# Mutating a minibinder against a Caenorhabditis japonica SCP2 domain-containing protein

Target, the SCP2 domain-containing protein: MTQLLSPAIFEIMSDEISSGKHKSLEKIKGVVEFRILLNGKQECVWTIDLRNSPGKVFEGKCPAGIKVNSTVTIDDEQFVKLCLGELDPIQGFMSRKFKVQGDIFDDAETEYSAERRAEKCSLINF

Starting binder: MEEEEESEEEKRYREVKAKFETKKGRMMIIFVLRYFAYYFDNGDEEEAEETMREMRAFLRENP

This is the structural model for those sequences.
């Protein structure tokens, strides 16, 4: 059974966030959700809640009633490469190595994709 | 008795985790988080671009 590597990343991310030493994170004041794929299928979800300092990291979807500001869908292998500096974020996005959905995407998609998103989400995946 | 050997997947997990536990790995994880948080939030494009500049400089200094 292939083992996911992304959980190790999220555990370390949790340690770094809880330390409070990264003041750059205090300006975010939002929630980021990571959807980790293995062989093209979603295997787990992790939520990064930065609405309050220092922030929280946990496995699972963001609870109902809380707005998710950015949702990242990425394969486990690609997420590891990204965090190792082996995949450039801009090149990864342009090469469709991951998908990101957020407030800007929702606004840009309203006219055309709203009804398509309800029926066929992830139509343009990485 | 023979020692129970770690599987190839367990070795890979441990080795990758060790890379992320370094100072470089921890900083890269935070850069990636900052980038995703800023890049697609309206009004924070400057912060996303600055994050990319910082990350690239950091990688140059920590190959």
């Amino acid at each position: 059974m292939t083992q996911l590597l992304s959980p190790a990343i999220f555990e370390i991310m949790s340690d770094e966030i809880s330390s409070g030493k990264h003041k750059s994170l205090e300006k975010i004041k939002g929630v980021v959700e990571f959807r980790i794929l293995l062989n093209g299928k979603q295997e787990c979800v992790w939520t990064i809640d930065l609405r309050n300092s220092p922030g929280k990291v946990f496995e699972g979807k963001c609870p109902a009633g809380i707005k998710v500001n950015s949702t990242v869908t990425i394969d486990d292998e690609q997420f590891v490469k990204l965090c190792l500096g082996e995949l450039d974020p801009i090149q990864g996005f342009m090469s469709r190595k991951f998908k990101v959905q957020g407030d800007i995407f929702d606004d840009a998609e309203t006219e055309y994709s709203a009804e398509r998103r309800a029926e066929k989400c992830s139509l343009i995946n990485f | 008795m023979e020692e129970e050997e770690e599987s190839e997947e367990e070795k890979r997990y441990r080795e990758v985790k060790a890379k992320f536990e370094t100072k470089k790995g921890r900083m890269m994880i935070i850069f990636v988080l900052r980038y995703f948080a800023y890049y697609f939030d309206n009004g924070d494009e400057e912060e996303a671009e600055e994050t990319m500049r910082e990350m690239r400089a950091f990688l140059r200094e920590n190959p």

All structures and binding outcomes here were computed, with no experimental measurements behind them.

## Y13H+F20V

Y13H+F20V left predicted binding about the same. In the binder's first helix, H13 traded contact with target A8 for a hydrogen bond to the backbone of target Q3. The smaller V20 kept target I9 and reached I12, but let go of V80, C83 and L84. Gains and losses may have balanced, and the starting design stayed.

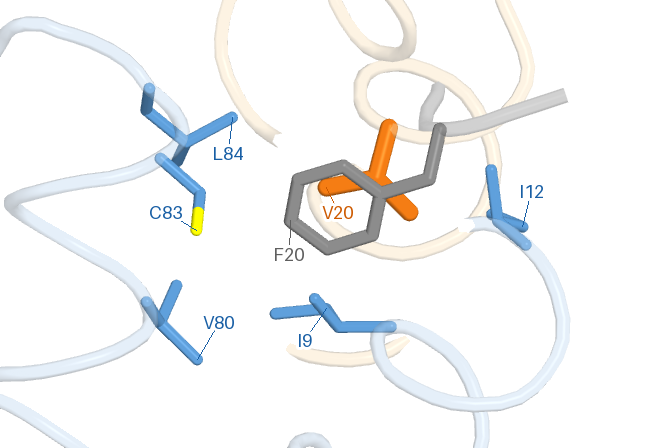
F20V near target I9, I12, V80, C83 and L84, with the old side chain gray, the new one orange and target residues blue. The close-ups each come from a single predicted structure, whose polar contacts are dashed; the description keeps to bonds found in a majority of the models.

## E10D+I29V

This mutant also ranked about level with the start and was not kept. Binder residue 10 only grazed target Q3 as either acid. In the second helix, V29 lost target I12 but still met I9, M13 and C83, so a slightly smaller branched side chain seemed to suffice.

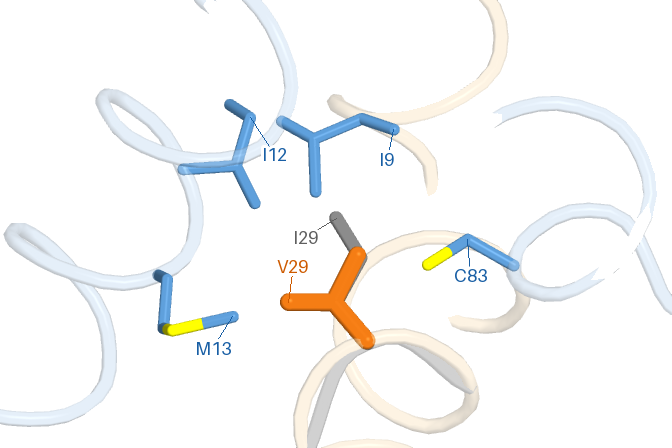
I29V beside target I9, I12, M13 and C83.

## M28D+M52W

M28D+M52W was predicted to weaken binding. D28 placed a charge at the edge of the interface near target C83, where burying it could be costly. In the third helix, W52 hydrogen-bonded to target D88 but gave up the methionine's contact with I90, and binder M55 lost target P89. Either mutation could have been responsible.

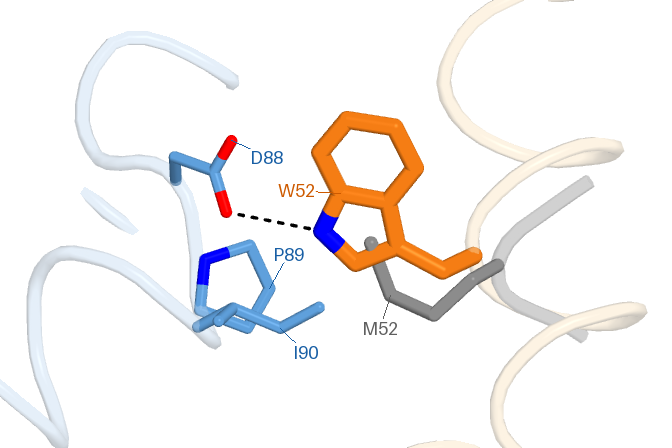
M52W with target D88, P89 and I90.

## K17L+Y38D

K17L+Y38D made no real difference to predicted binding and was set aside. Binder K17 had formed a salt bridge with target E11, while Y38 had touched target I28 and hydrogen-bonded to the S24 backbone. Neither replacement made a steady contact. Those interactions were apparently dispensable, or offset by new ones elsewhere.

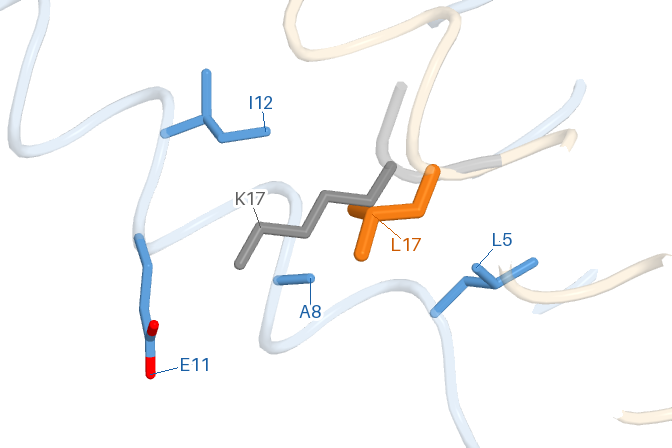
K17L near target L5, A8, E11 and I12.

## M28E+R34K

Predicted binding was weaker with M28E+R34K. Binder K34 stayed against target L25 and hydrogen-bonded to S24, while E28 lay against the hydrophobic target L84. Both mutants with an acid at position 28 ranked worse, suggesting that this spot disfavored negative charge, though each carried a second mutation.

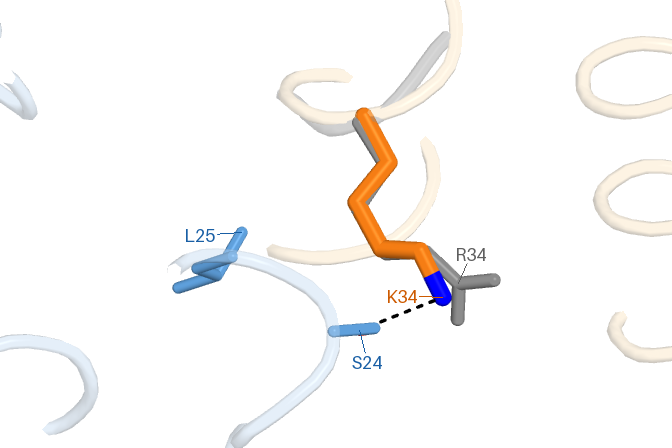
R34K next to target S24 and L25.

## Y39M+D41V

Y39M+D41V was predicted to strengthen binding and became the best design so far. Binder Y39 had made no lasting contact, whereas M39 reached target F105. D41 had hovered near target D103, a like charge, and V41 instead settled against G30, V32 and N69. Added nonpolar contact and relief of repulsion were plausible causes, but the two mutations' shares could not be separated.

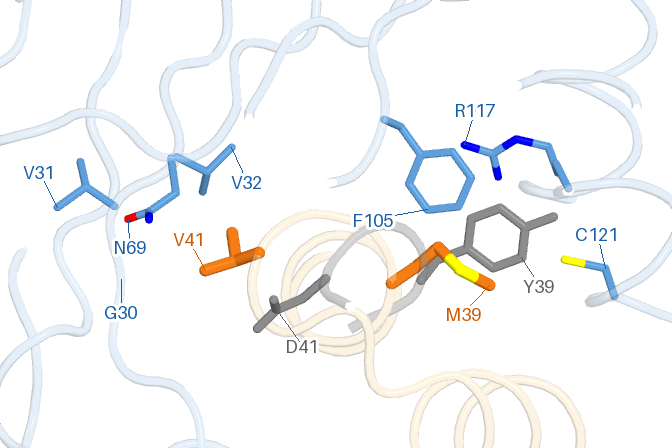
D41V and Y39M among target G30, V31, V32, N69, F105, R117 and C121.

## I29F+A37V

Adding I29F+A37V to that new design gave a predicted loss. Binder F29 reached target I48 but left I12, while V37 touched only target I28, as alanine had. Binder V16, F20 and I30 each lost a contact, so the larger ring may have disturbed the surrounding fit.

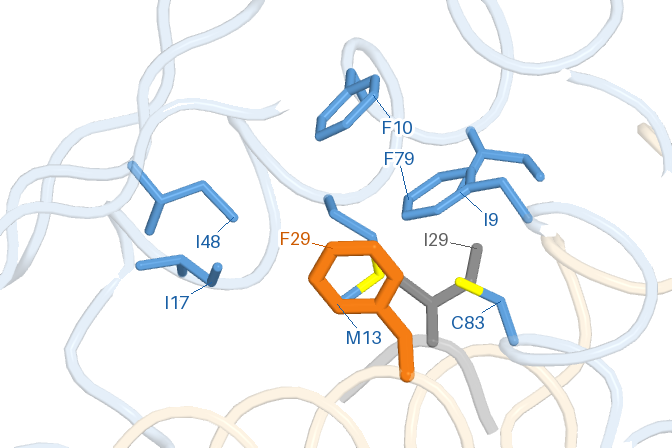
I29F amid target I9, F10, M13, I17, I48, F79 and C83.

## Y38Q+F40Y

With Y38Q+F40Y the ranking held steady, and the best design so far stayed. Binder Q38 lost the hydrogen bond to target S24 and only brushed I28, again suggesting that tyrosine was optional there. Y40 kept its ring against target F98 and V100, lost F105 and R117, and gained a backbone hydrogen bond with S70.

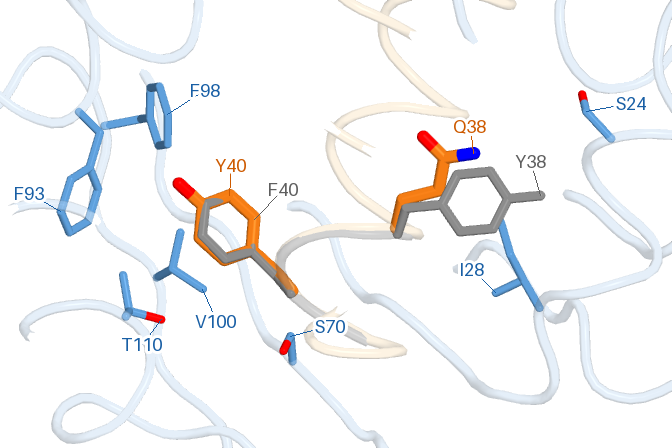
F40Y and Y38Q with target S24, I28, S70, F93, F98, V100 and T110.

## F40M+R56K

F40M+R56K ranked worse. Binder K56 preserved the salt bridge with target D88, but M40 retained only target V100, dropping F98, F105 and R117. Loss of the aromatic ring looked the likelier cause, since a flexible methionine offers less flat surface to this hydrophobic patch.

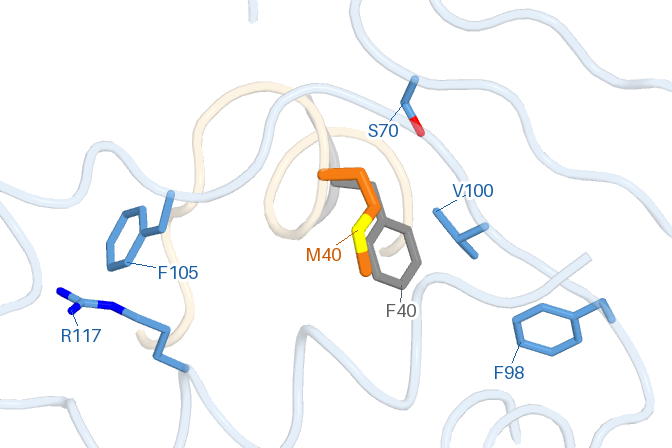
F40M near target S70, F98, V100, F105 and R117.

## F20V+L33Y

The F20V+L33Y mutant had weaker predicted binding. Binder V20 again withdrew from target V80, C83 and L84. Y33 gained target F34 and L50 but lost I17, and brought a polar hydroxyl into nonpolar surroundings. F20V had been tolerated earlier, which cast suspicion on L33Y, although the background and partner mutation differed.

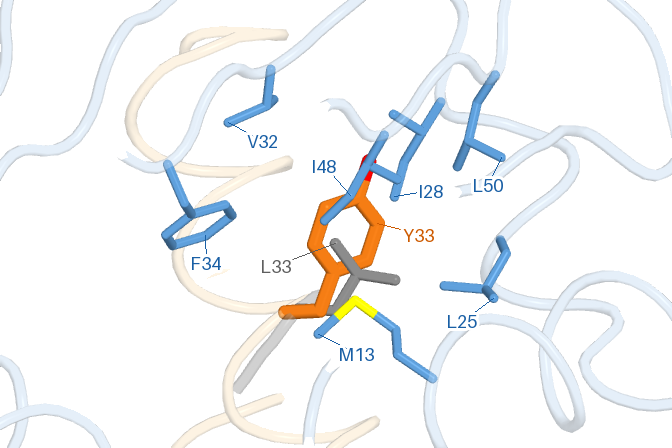
L33Y among target M13, L25, I28, V32, F34, I48 and L50.

## V32L+F40I

V32L+F40I was another predicted loss. Binder L32 met target L82 and C83 just as valine had, though neighboring I29 lost C83. I40 touched target S70, V100 and F105 but left F98 and R117. Both nonaromatic replacements at position 40 had lost F98, which tyrosine kept, hinting that a ring there mattered.

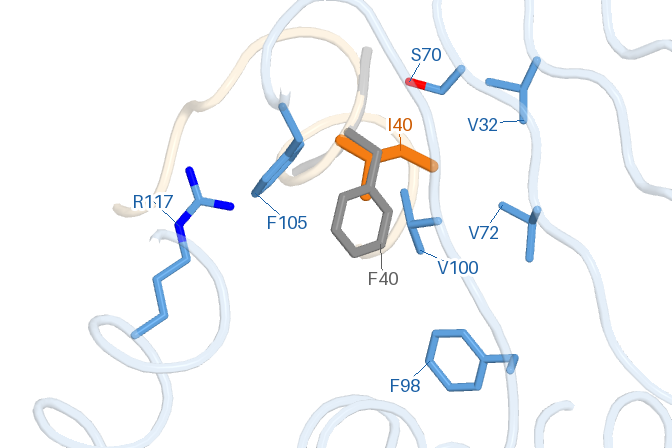
F40I with target V32, S70, V72, F98, V100, F105 and R117.

## E10T+F40Y

Predicted binding was essentially unchanged by E10T+F40Y, which was not carried forward. Binder T10 gave up a contact with target M1 at the end of the chain. Y40 again lay against target F98 and V100 and made the backbone hydrogen bond with S70, supporting tyrosine as a workable alternative to phenylalanine.

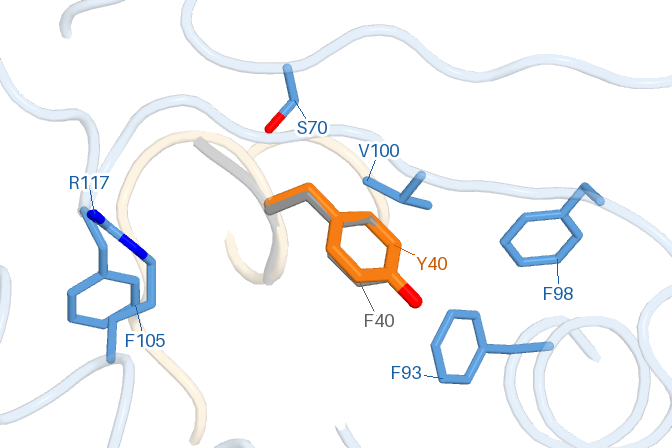
F40Y beside target S70, F93, F98, V100, F105 and R117.

## F20L+A37F

F20L+A37F produced a large predicted gain and became the best design so far, retaining Y39M+D41V. Binder L20 held target I9, C83 and L84, losing only V80. A37 had touched just target I28, whereas F37 also reached G30, V31, V32, I48 and L50.

The ring appeared to fill hydrophobic space that neither alanine nor valine had reached. That made A37F an attractive explanation, but neither mutation was tested alone.

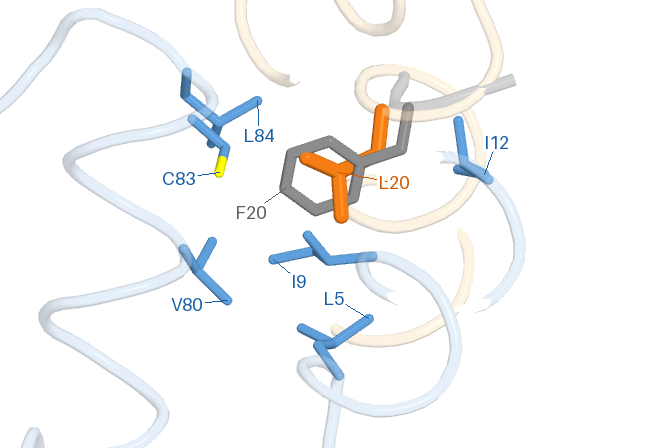
F20L near target L5, I9, I12, V80, C83 and L84.

## L20A+R26K

Against this new design, L20A+R26K ranked worse. Binder K26 kept both the contact with target I12 and the salt bridge with E16. A20, however, lost target C83 and only skimmed I9 and L84. A methyl group was probably too small to cover that patch.

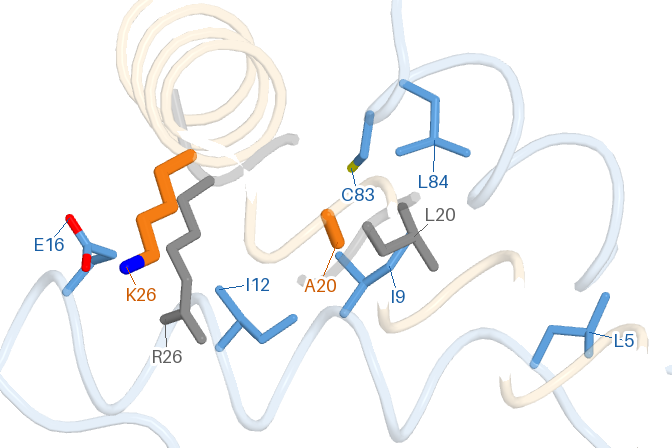
L20A and R26K with target L5, I9, I12, E16, C83 and L84.

## L20M+G25M

Predicted binding was much weaker with L20M+G25M. Binder G25 had only grazed target C83, but M25 occupied I9, C83 and L84, the very patch L20 had covered. M20 lay toward target L5, A8, I9 and I12 instead. The two long side chains may have competed for space, so glycine's value could have been the room it left.

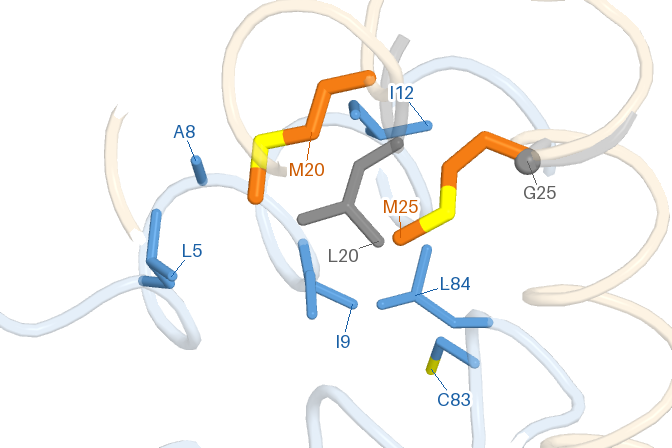
L20M and G25M near target L5, A8, I9, I12, C83 and L84.

## L20S+E47D

L20S+E47D was predicted to weaken binding. Binder D47 maintained the salt bridge with target K27. Like alanine, S20 made only glancing contact with target I9, I12 and L84, and its hydroxyl was a poor chemical match for them. This pointed again to a need for nonpolar bulk at position 20.

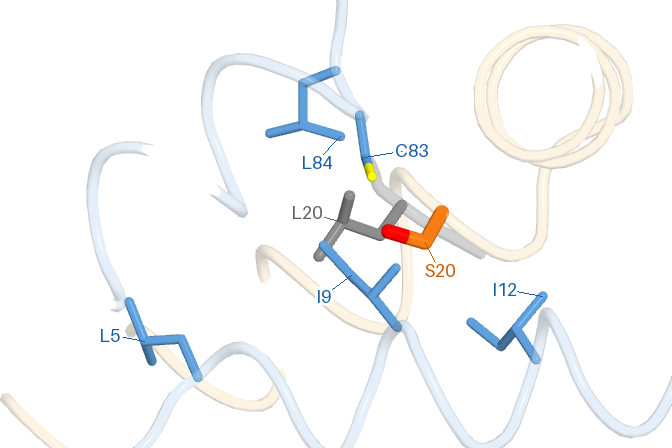
L20S beside target L5, I9, I12, C83 and L84.

## R53I+M55F

R53I+M55F brought a predicted loss. In the binder's third helix, I53 gave up a faint contact with target I124, and F55 rested on target P89 as methionine had. Binder R56 lost its hydrogen bond to target N125, but these small contact changes did not clearly explain the result.

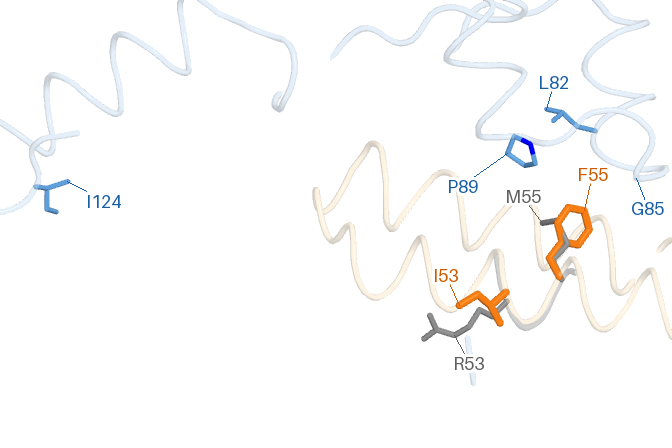
M55F and R53I with target L82, G85, P89 and I124.

## K17R+M28Y

The K17R+M28Y mutant ranked worse. Binder R17 added a salt bridge with target E11, and Y28 extended from target C83 to L84 and G85. The extra contacts did not account for a loss, although every mutant replacing M28 had now fared worse.

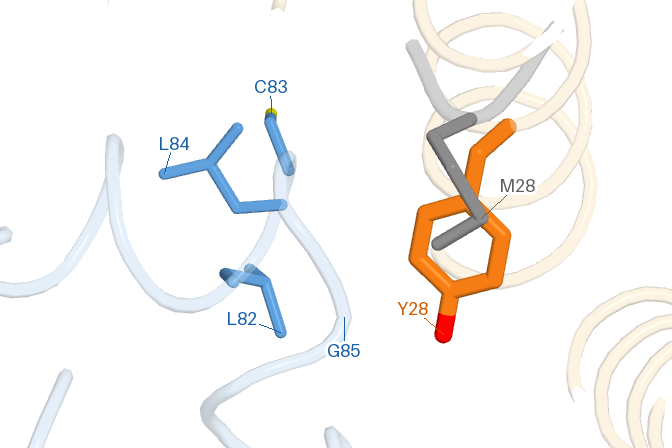
M28Y against target L82, C83, L84 and G85.

## R53I+L59P

R53I+L59P was predicted to weaken binding greatly. Binder I53 again made no steady contact, and R56 again lost its hydrogen bond to target N125. P59 gave up leucine's contact with target G85. Proline lacks the backbone NH needed for helical hydrogen bonding, so distortion of the third helix may explain why this pairing fared worse than R53I+M55F.

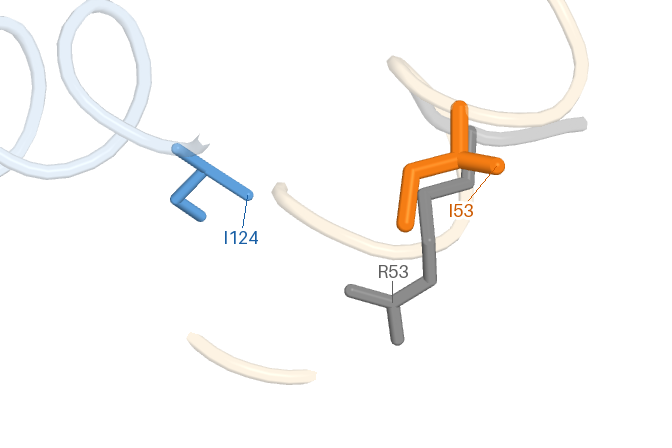
R53I near target I124.

## The resulting design

The best design overall carried F20L+A37F+Y39M+D41V. It ranked far better than the start, and its interface was predicted with confidence.

Final binder: MEEEEESEEEKRYREVKAKLETKKGRMMIIFVLRYFFYMFVNGDEEEAEETMREMRAFLRENP

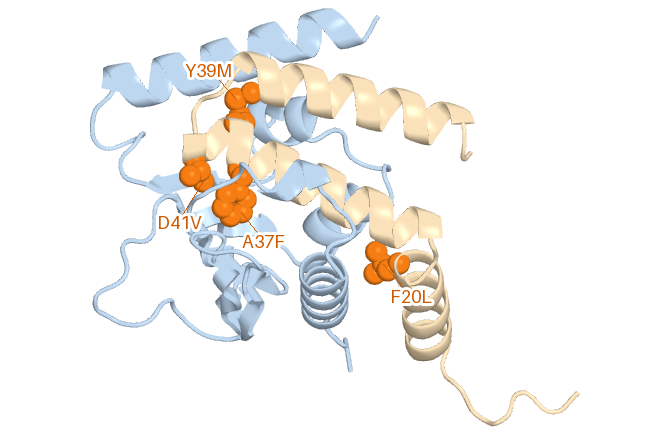
The final complex, with the target pale blue, the binder pale orange and side chains that differ from the start as orange spheres.

## What this target wants from a binder

The predictions favored a hydrophobic face on the binder's second helix. Its core was I29 against target I9, M13 and C83, L33 against M13, I17, L25 and I48, and F36 against F34, V72, L82 and F98. The best design added an aromatic ring at 37, reaching target V32, I48 and L50, and nonpolar side chains at 39 and 41. Position 40 did best with phenylalanine or tyrosine against target F98 and V100.

On the flanks, the predictions favored leucine at binder position 20 over target I9, C83 and L84, glycine nearby at 25, and methionine at 28. The third helix covered target P89 with M52 and M55. Binder R26, E47 and R56 formed salt bridges with target E16, K27 and D88, while binder positions 10 and 38 appeared forgiving.

The predictions argued against alanine or serine at 20, acids or tyrosine at 28, larger aromatics at 29 or 33, losing the ring at 40, isoleucine at 53 and proline in the third helix. Because all mutations came in pairs, these single-position preferences remained inferences.